Side-chain swaps in a nanobody against a DUF6572 protein

Target, a DUF6572 domain-containing protein from Gammaproteobacteria: MSIEQIEVIDAIGIDKETNEVVLTISDHLPWDDEHMFLLQDKLNTYLEFIESEQLNDVYPEALNRSVRINITCAYELSEFAFEFVQNVKNLGVNLTYDVLKS

Starting binder, a nanobody: EVQLVESGGGLVQPGGSLRLSCAASGVTSSNNAMGWFRQAPGKGREFVATHMILSKGSRTNYADSVKGRFTISRDNAGNSVYLQMNSLRAEDTAVYYCLFSSLDYSRDERGYNYWGQGTQVTVSS

The site is mostly helical, mixing hydrophobic target residues (L47, F80, F84, L91) with polar and charged ones (D33, Q40, N44, E51, N87). The binder meets it with its three variable loops, CDR1 to CDR3, and some framework. Numbering runs sequentially along each chain, without an antibody scheme. Every structure and binding effect described here is predicted by computer, not measured. Each mutant is made from the best design so far and compared with it.

1. Q: Binder L54, in CDR2, rests against target N44 and L47. What does L54V do? A: The mutant is inferior by the score, and the swap is dropped. It cannot be placed reliably on the target. Valine is shorter and branches nearer the backbone, so it may lack leucine's reach.

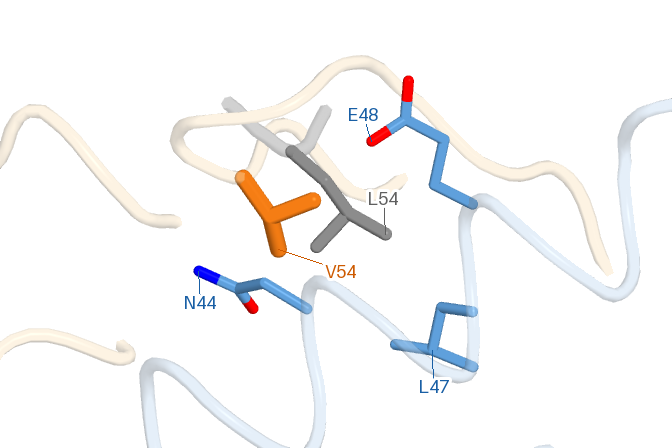
L54V beside target N44, L47 and E48, with the old side chain gray, the new one orange and target residues blue. These views use one predicted model apiece and draw its polar contacts as dashes; only those that persist from model to model count as bonds in the text.

2. Q: Binder R107, in CDR3, forms a salt bridge with target D33. How does R107G fare? A: The score is essentially level, so arginine stays. Glycine makes no lasting contact with the target. The salt bridge apparently contributes little, as is common for charge pairs exposed to water.

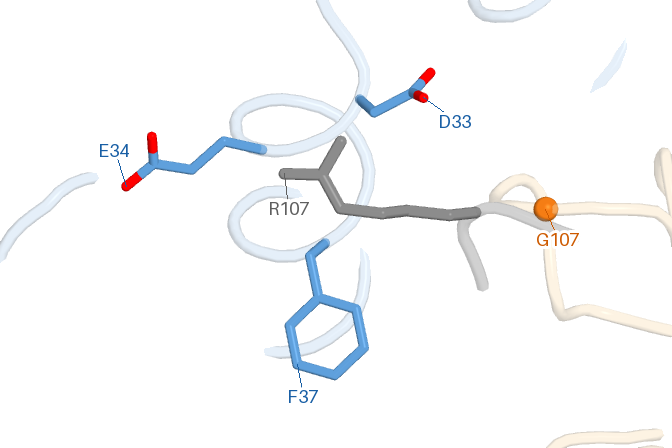
R107G with target D33, E34 and F37.

3. Q: Binder S58, in CDR2, only grazes target E51. What follows from S58L? A: By the score, this mutant is inferior and is set aside. Its position on the target is uncertain. Leucine may suit a spot near a charged group poorly, but no contacts are available to confirm that.

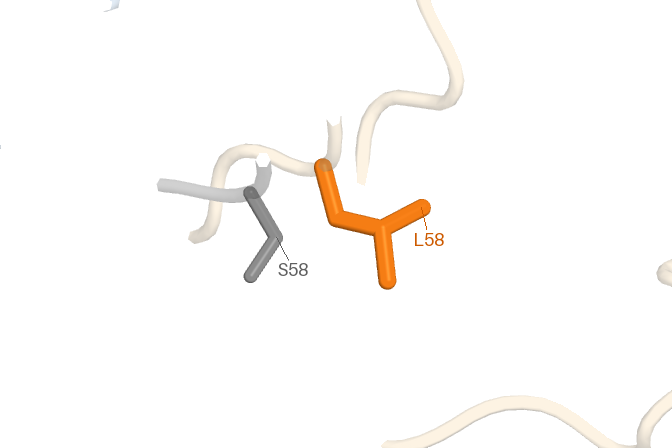
S58L, with no target residue near enough to draw.

4. Q: Binder S55, in CDR2, brushes target N44, while S101, in CDR3, hydrogen-bonds to target N87 and lies against L91. What do S55G and S101M do together? A: The pair is superior by the score, and both swaps carry forward. G55 has no stable contact, and M101 lies along target N87 and L91. Binder M52 gains target L91, L54 trades target L47 for L43, and N113 loses its hydrogen bond to target N87. Methionine may cover the hydrophobic surface better, and glycine may ease a turn in CDR2, but neither can be credited alone.

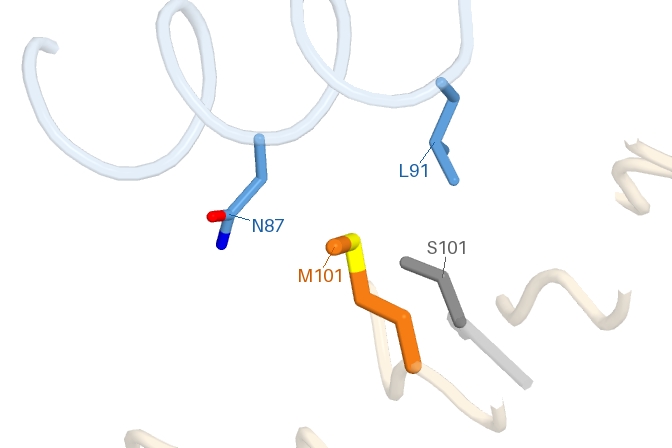
S101M with target N87 and L91.

5. Q: Binder R59, in CDR2, leans on target L47 and forms a salt bridge with E51. What comes of R59N? A: The score rates it far superior, making it the best design so far. N59 keeps the contact with target L47 and hydrogen-bonds to E51. A short, neutral amide may satisfy the glutamate without the cost of fitting and immobilizing a long arginine.

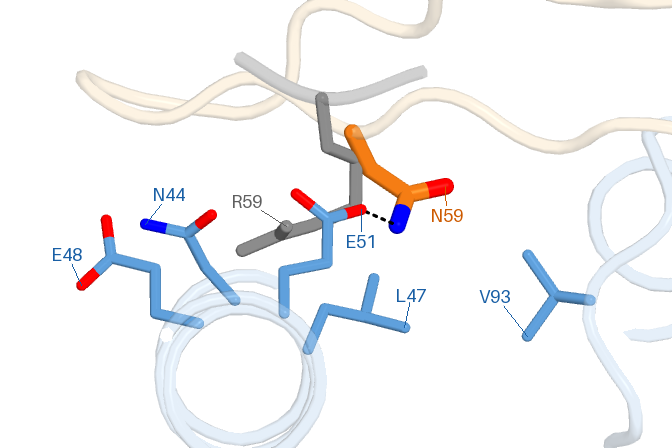
R59N among target N44, L47, E48, E51 and V93.

6. Q: Binder L54 now sits against target Q40 and F84. How does L54F compare? A: It is inferior by the score, so leucine remains. F54 touches target N44, L47 and F84, while binder M52 gains target V93 and binder L103 gains target F84. The added contacts do not explain the decline. Since valine also falls short, this position probably favors leucine's particular size and shape.

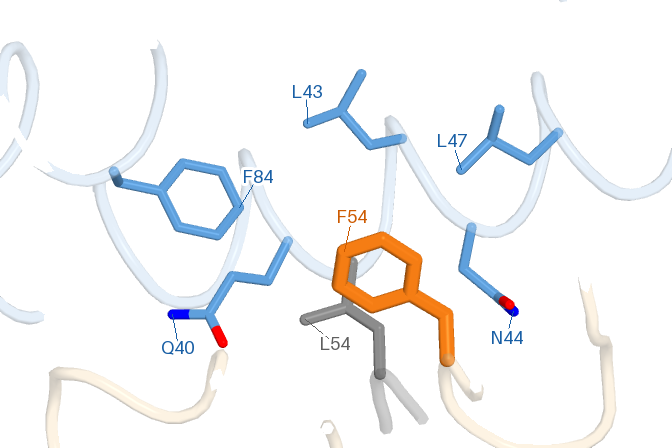
L54F among target Q40, L43, N44, L47 and F84.

7. Q: Binder T50, in CDR2, touches target L91 and hydrogen-bonds to its backbone. What is the effect of T50I? A: The result is inferior by the score, and threonine is kept. I50 still touches target L91, but has no hydroxyl for the hydrogen bond. Binder N59 switches its bonding from target E51 to N44 and the E48 backbone, and binder T60 bonds to E51 instead. Binder M52 loses target L91, and N61 loses target G92. The hydroxyl may help hold this whole patch in register.

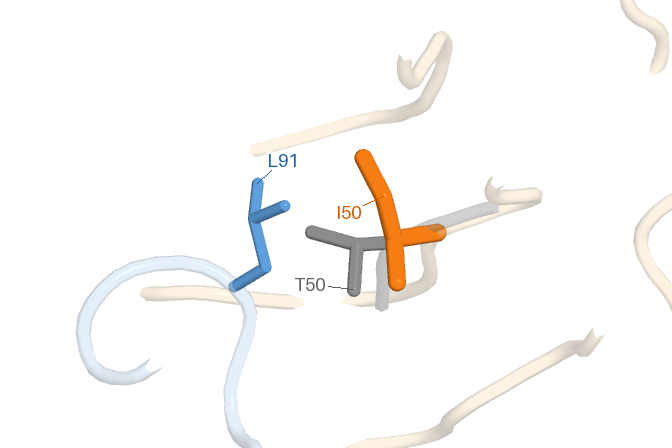
T50I with target L91.

8. Q: Binder M101 lies along target N87 and L91. What happens with M101N? A: The score marks this mutant as far inferior, and it is discarded. N101 only skims those two residues. Binder M52 gains target V93, but R107 loses a backbone hydrogen bond to target D33. A short polar side chain probably cannot replace methionine's long, nonpolar contact.

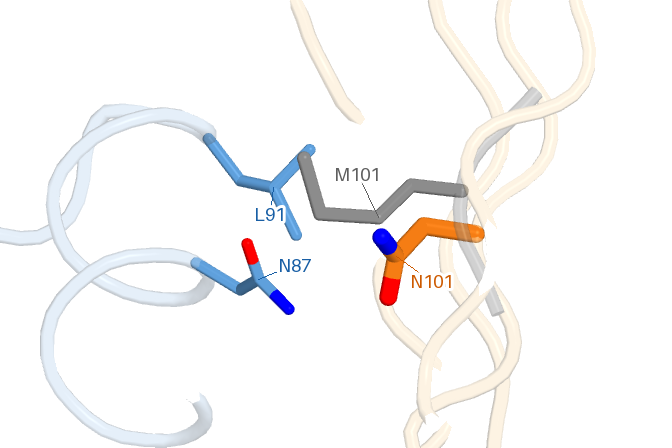
M101N with target N87 and L91.

9. Q: Binder A33, in CDR1, nestles against target L91. Where does A33V lead? A: It leads to a far inferior design by the score, so alanine stays. No dependable arrangement of the complex emerges. Several binder side chains already crowd around target L91, and there may be room here for little more than a methyl group.

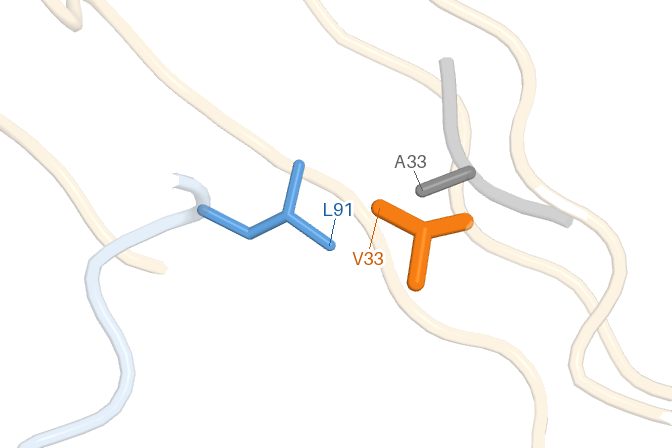
A33V with target L91.

10. Q: Binder S102, in CDR3, has no lasting contact with the target. What does S102T bring? A: Superior by the score, this mutant becomes the best design so far. T102 makes no lasting contact either, but binder M52 gains target V88 and binder L103 loosens its contact with target L91. The benefit is probably indirect, perhaps because branched threonine steadies the shape of the loop.

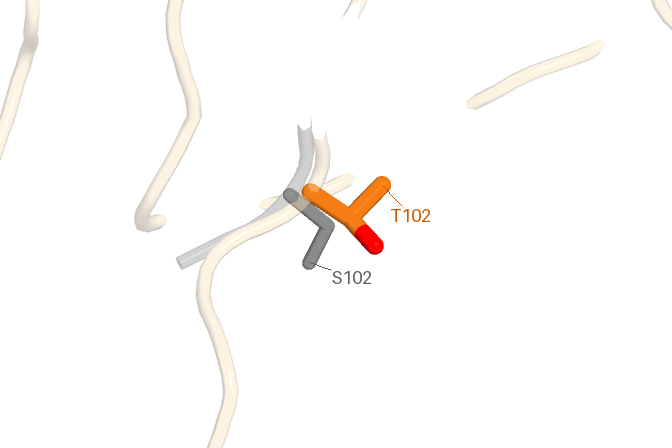
S102T, with no target residue within drawing range.

11. Q: Binder L99, in CDR3, lightly touches target L91. How does L99K turn out? A: It is far inferior by the score and goes no further. The binder finds no convincing placement. Lysine probably brings a charge into hydrophobic surroundings, where it could disturb the interface or the binder's own packing.

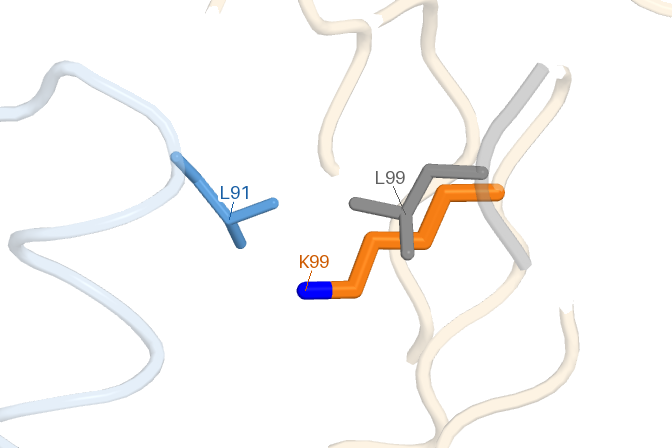
L99K with target L91.

12. Q: Binder L103, in CDR3, skims target F84, N87 and L91. What results from L103S? A: By the score the mutant is far inferior, and leucine is retained. The modelled complex is too uncertain to read for contacts. Despite its light touch, leucine may fill space or support the loop in a way that small, polar serine cannot.

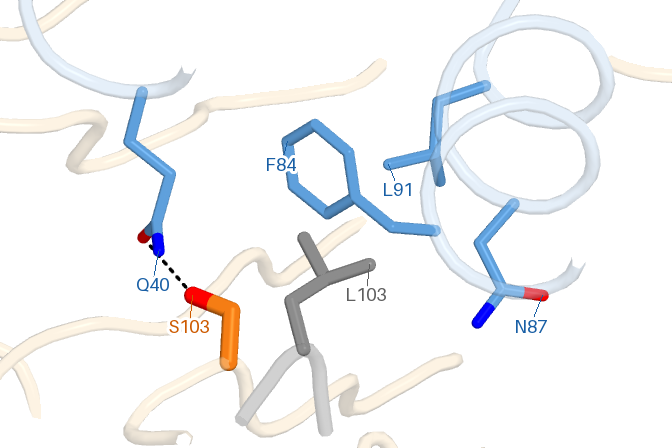
L103S with target Q40, F84, N87 and L91.

13. Q: Binder M101 contacts target N87 and L91, while Y105, in CDR3, rests on target F80, E83 and F84 and hydrogen-bonds to N87. What about M101N with Y105W? A: Together they are far inferior by the score, and neither is kept. N101 bonds to target N87 and touches L91, while W105 retains only target F80 and F84. Binder T60 takes over target E51 from N59, M52 loses target V88, and R107 loses its backbone bond to target D33. M101N is already costly alone in an earlier design, so tryptophan's share is unknown.

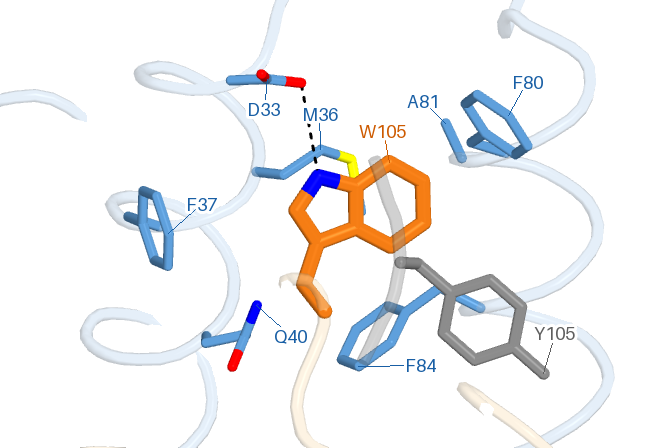
Y105W among target D33, M36, F37, Q40, F80, A81 and F84.

14. Q: Binder G57, in CDR2, just reaches target N44, and Y105 has the contacts described above. How do G57P and Y105F fare together? A: The score finds the pair far inferior, so both are dropped. No trustworthy placement is obtained. Proline restricts the backbone, and phenylalanine lacks the hydroxyl that can bond to target N87. Either change, or both, could be responsible.

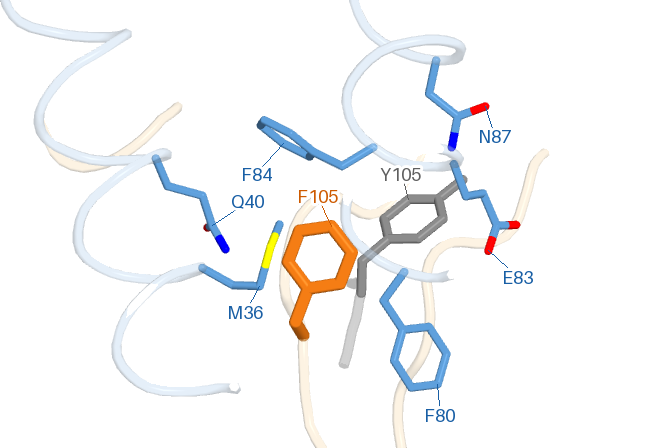
Y105F with target M36, Q40, F80, E83, F84 and N87.

15. Q: Binder L103 sits at the fringe of target F84, N87 and L91. What does L103P do? A: This swap is far inferior by the score and is not adopted. How the mutant would sit on the target is unclear. Proline, like serine, removes leucine's projecting hydrophobic side chain, and it may also distort CDR3.

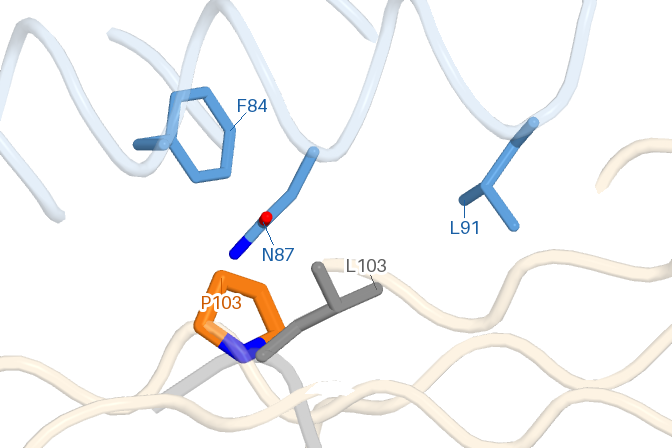
L103P with target F84, N87 and L91.

16. Q: Binder G55 grazes target N44, and L103 grazes target F84, N87 and L91. What is the outcome of G55I with L103V? A: The double mutant ranks far inferior by the score and is left behind. It settles into no reliable position. Isoleucine could crowd the CDR2 turn, and valine could be too short to stand in for leucine, but the effects cannot be separated.

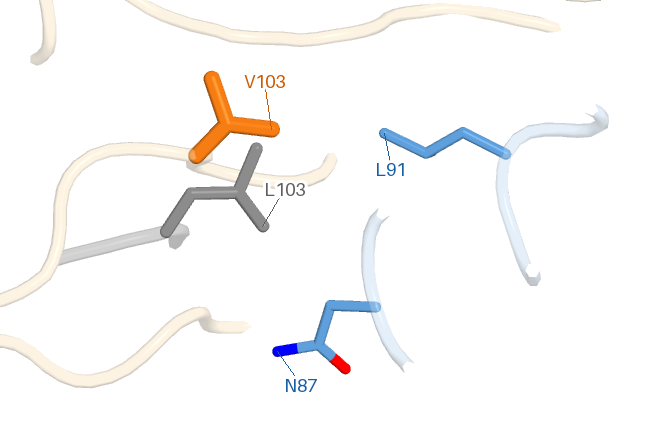
L103V with target N87 and L91.

17. Q: Binder G57 makes glancing contact with target N44. What follows from G57N alone? A: Glycine stays, because the mutant is far inferior by the score. N57 only brushes target N44 and E48, which does not explain so large a drop. The loop may need glycine's backbone freedom or its lack of bulk.

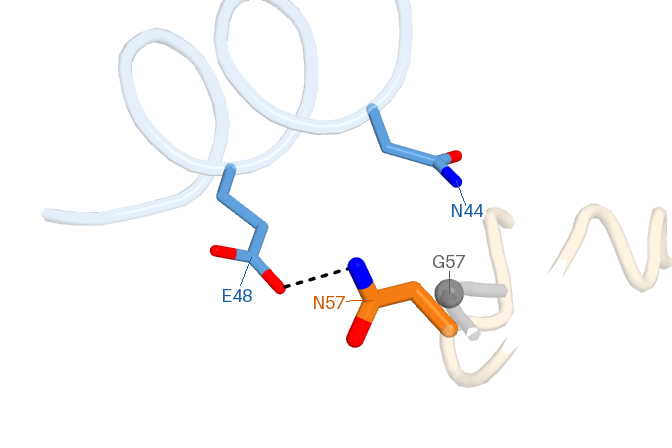
G57N with target N44 and E48.

18. Q: With binder G57 still just reaching target N44, how does G57T compare? A: By the score it is far inferior, and it is discarded. T57 presses against target N44, and binder L54 gains contacts with target L43 and N44. Extra contact again fails to help, which suggests that a side chain here strains the loop or its fit.

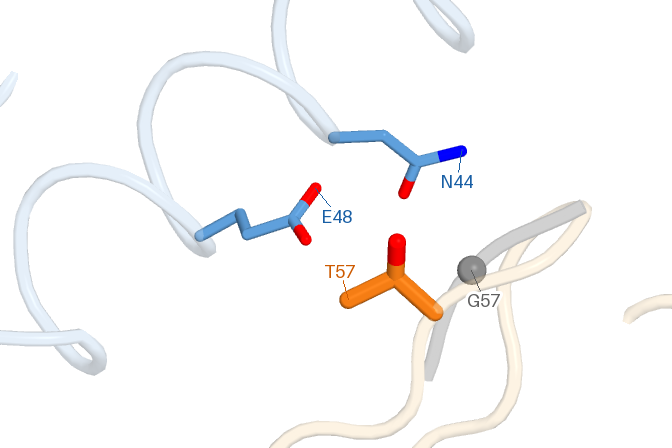
G57T with target N44 and E48.

19. Q: Binder T50 touches target L91 and bonds to its backbone, while N59 touches target L47 and bonds to E51. What do T50Q and N59E do together? A: They are far inferior by the score, and neither carries forward. The binder shifts on the target. Q50 touches target L91 without the hydrogen bond, and E59 holds no steady contact. Binder M52 loses target V88, L54 loses its backbone bond to target N44, and Y105 loses target E83. Target E48 and E51 may repel the new glutamate, and glutamine may be too long, but neither swap is tested alone.

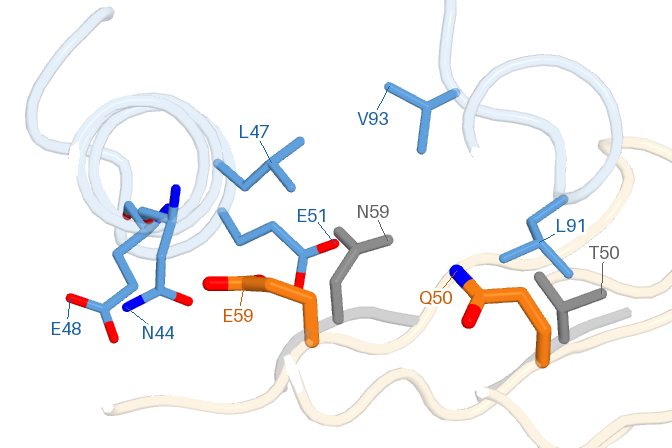
N59E and T50Q with target N44, L47, E48, E51, L91 and V93.

The best design overall is mutant 10, which carries S55G, R59N, S101M and S102T. It is far superior to the start by the score, and its interface is predicted with confidence.

Final binder: EVQLVESGGGLVQPGGSLRLSCAASGVTSSNNAMGWFRQAPGKGREFVATHMILGKGSNTNYADSVKGRFTISRDNAGNSVYLQMNSLRAEDTAVYYCLFMTLDYSRDERGYNYWGQGTQVTVSS

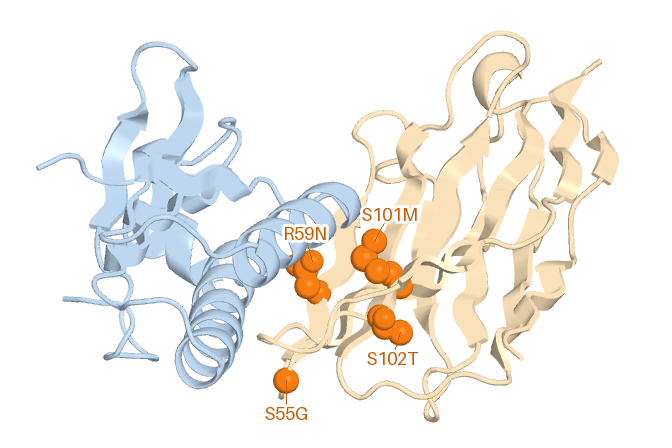
The whole final complex, with the target pale blue, the binder pale orange and the side chains that differ from the start as orange spheres.

The predictions favor a binder that closely surrounds target L91. Binder A33, F47, T50, M52 and M101 all touch it, with M52 also reaching target V88 and framework N61 meeting target G92 and V93. The preferred side chains are small at binder position 33, long and nonpolar at 101, and threonine at 50, where it bonds to the target backbone.

Along the target's helices, the predictions favor leucine at binder position 54, against target Q40 and F84, and neutral asparagine at 59, against target L47 and E51. Binder Y105 covers target F80, E83 and F84 and bonds to N87, although it is never changed alone. Binder N31 adds a hydrogen bond to target Q40, and R110 touches target F80 and pairs with E83. The side chain of binder R107 appears dispensable.

Binder residues with little direct contact matter too: the predictions favor glycine at 57, serine over leucine at 58, leucine at 99 and 103, and threonine at 102. They argue against added bulk at 33 or 57, a smaller or larger residue at 54, lysine at 99, and short polar side chains at 101 or 103. An acidic residue at 59 is suspect, though it is tried only in a pair. For this target, predicted binding seems to depend more on close fit and loop shape than on extra contacts or salt bridges.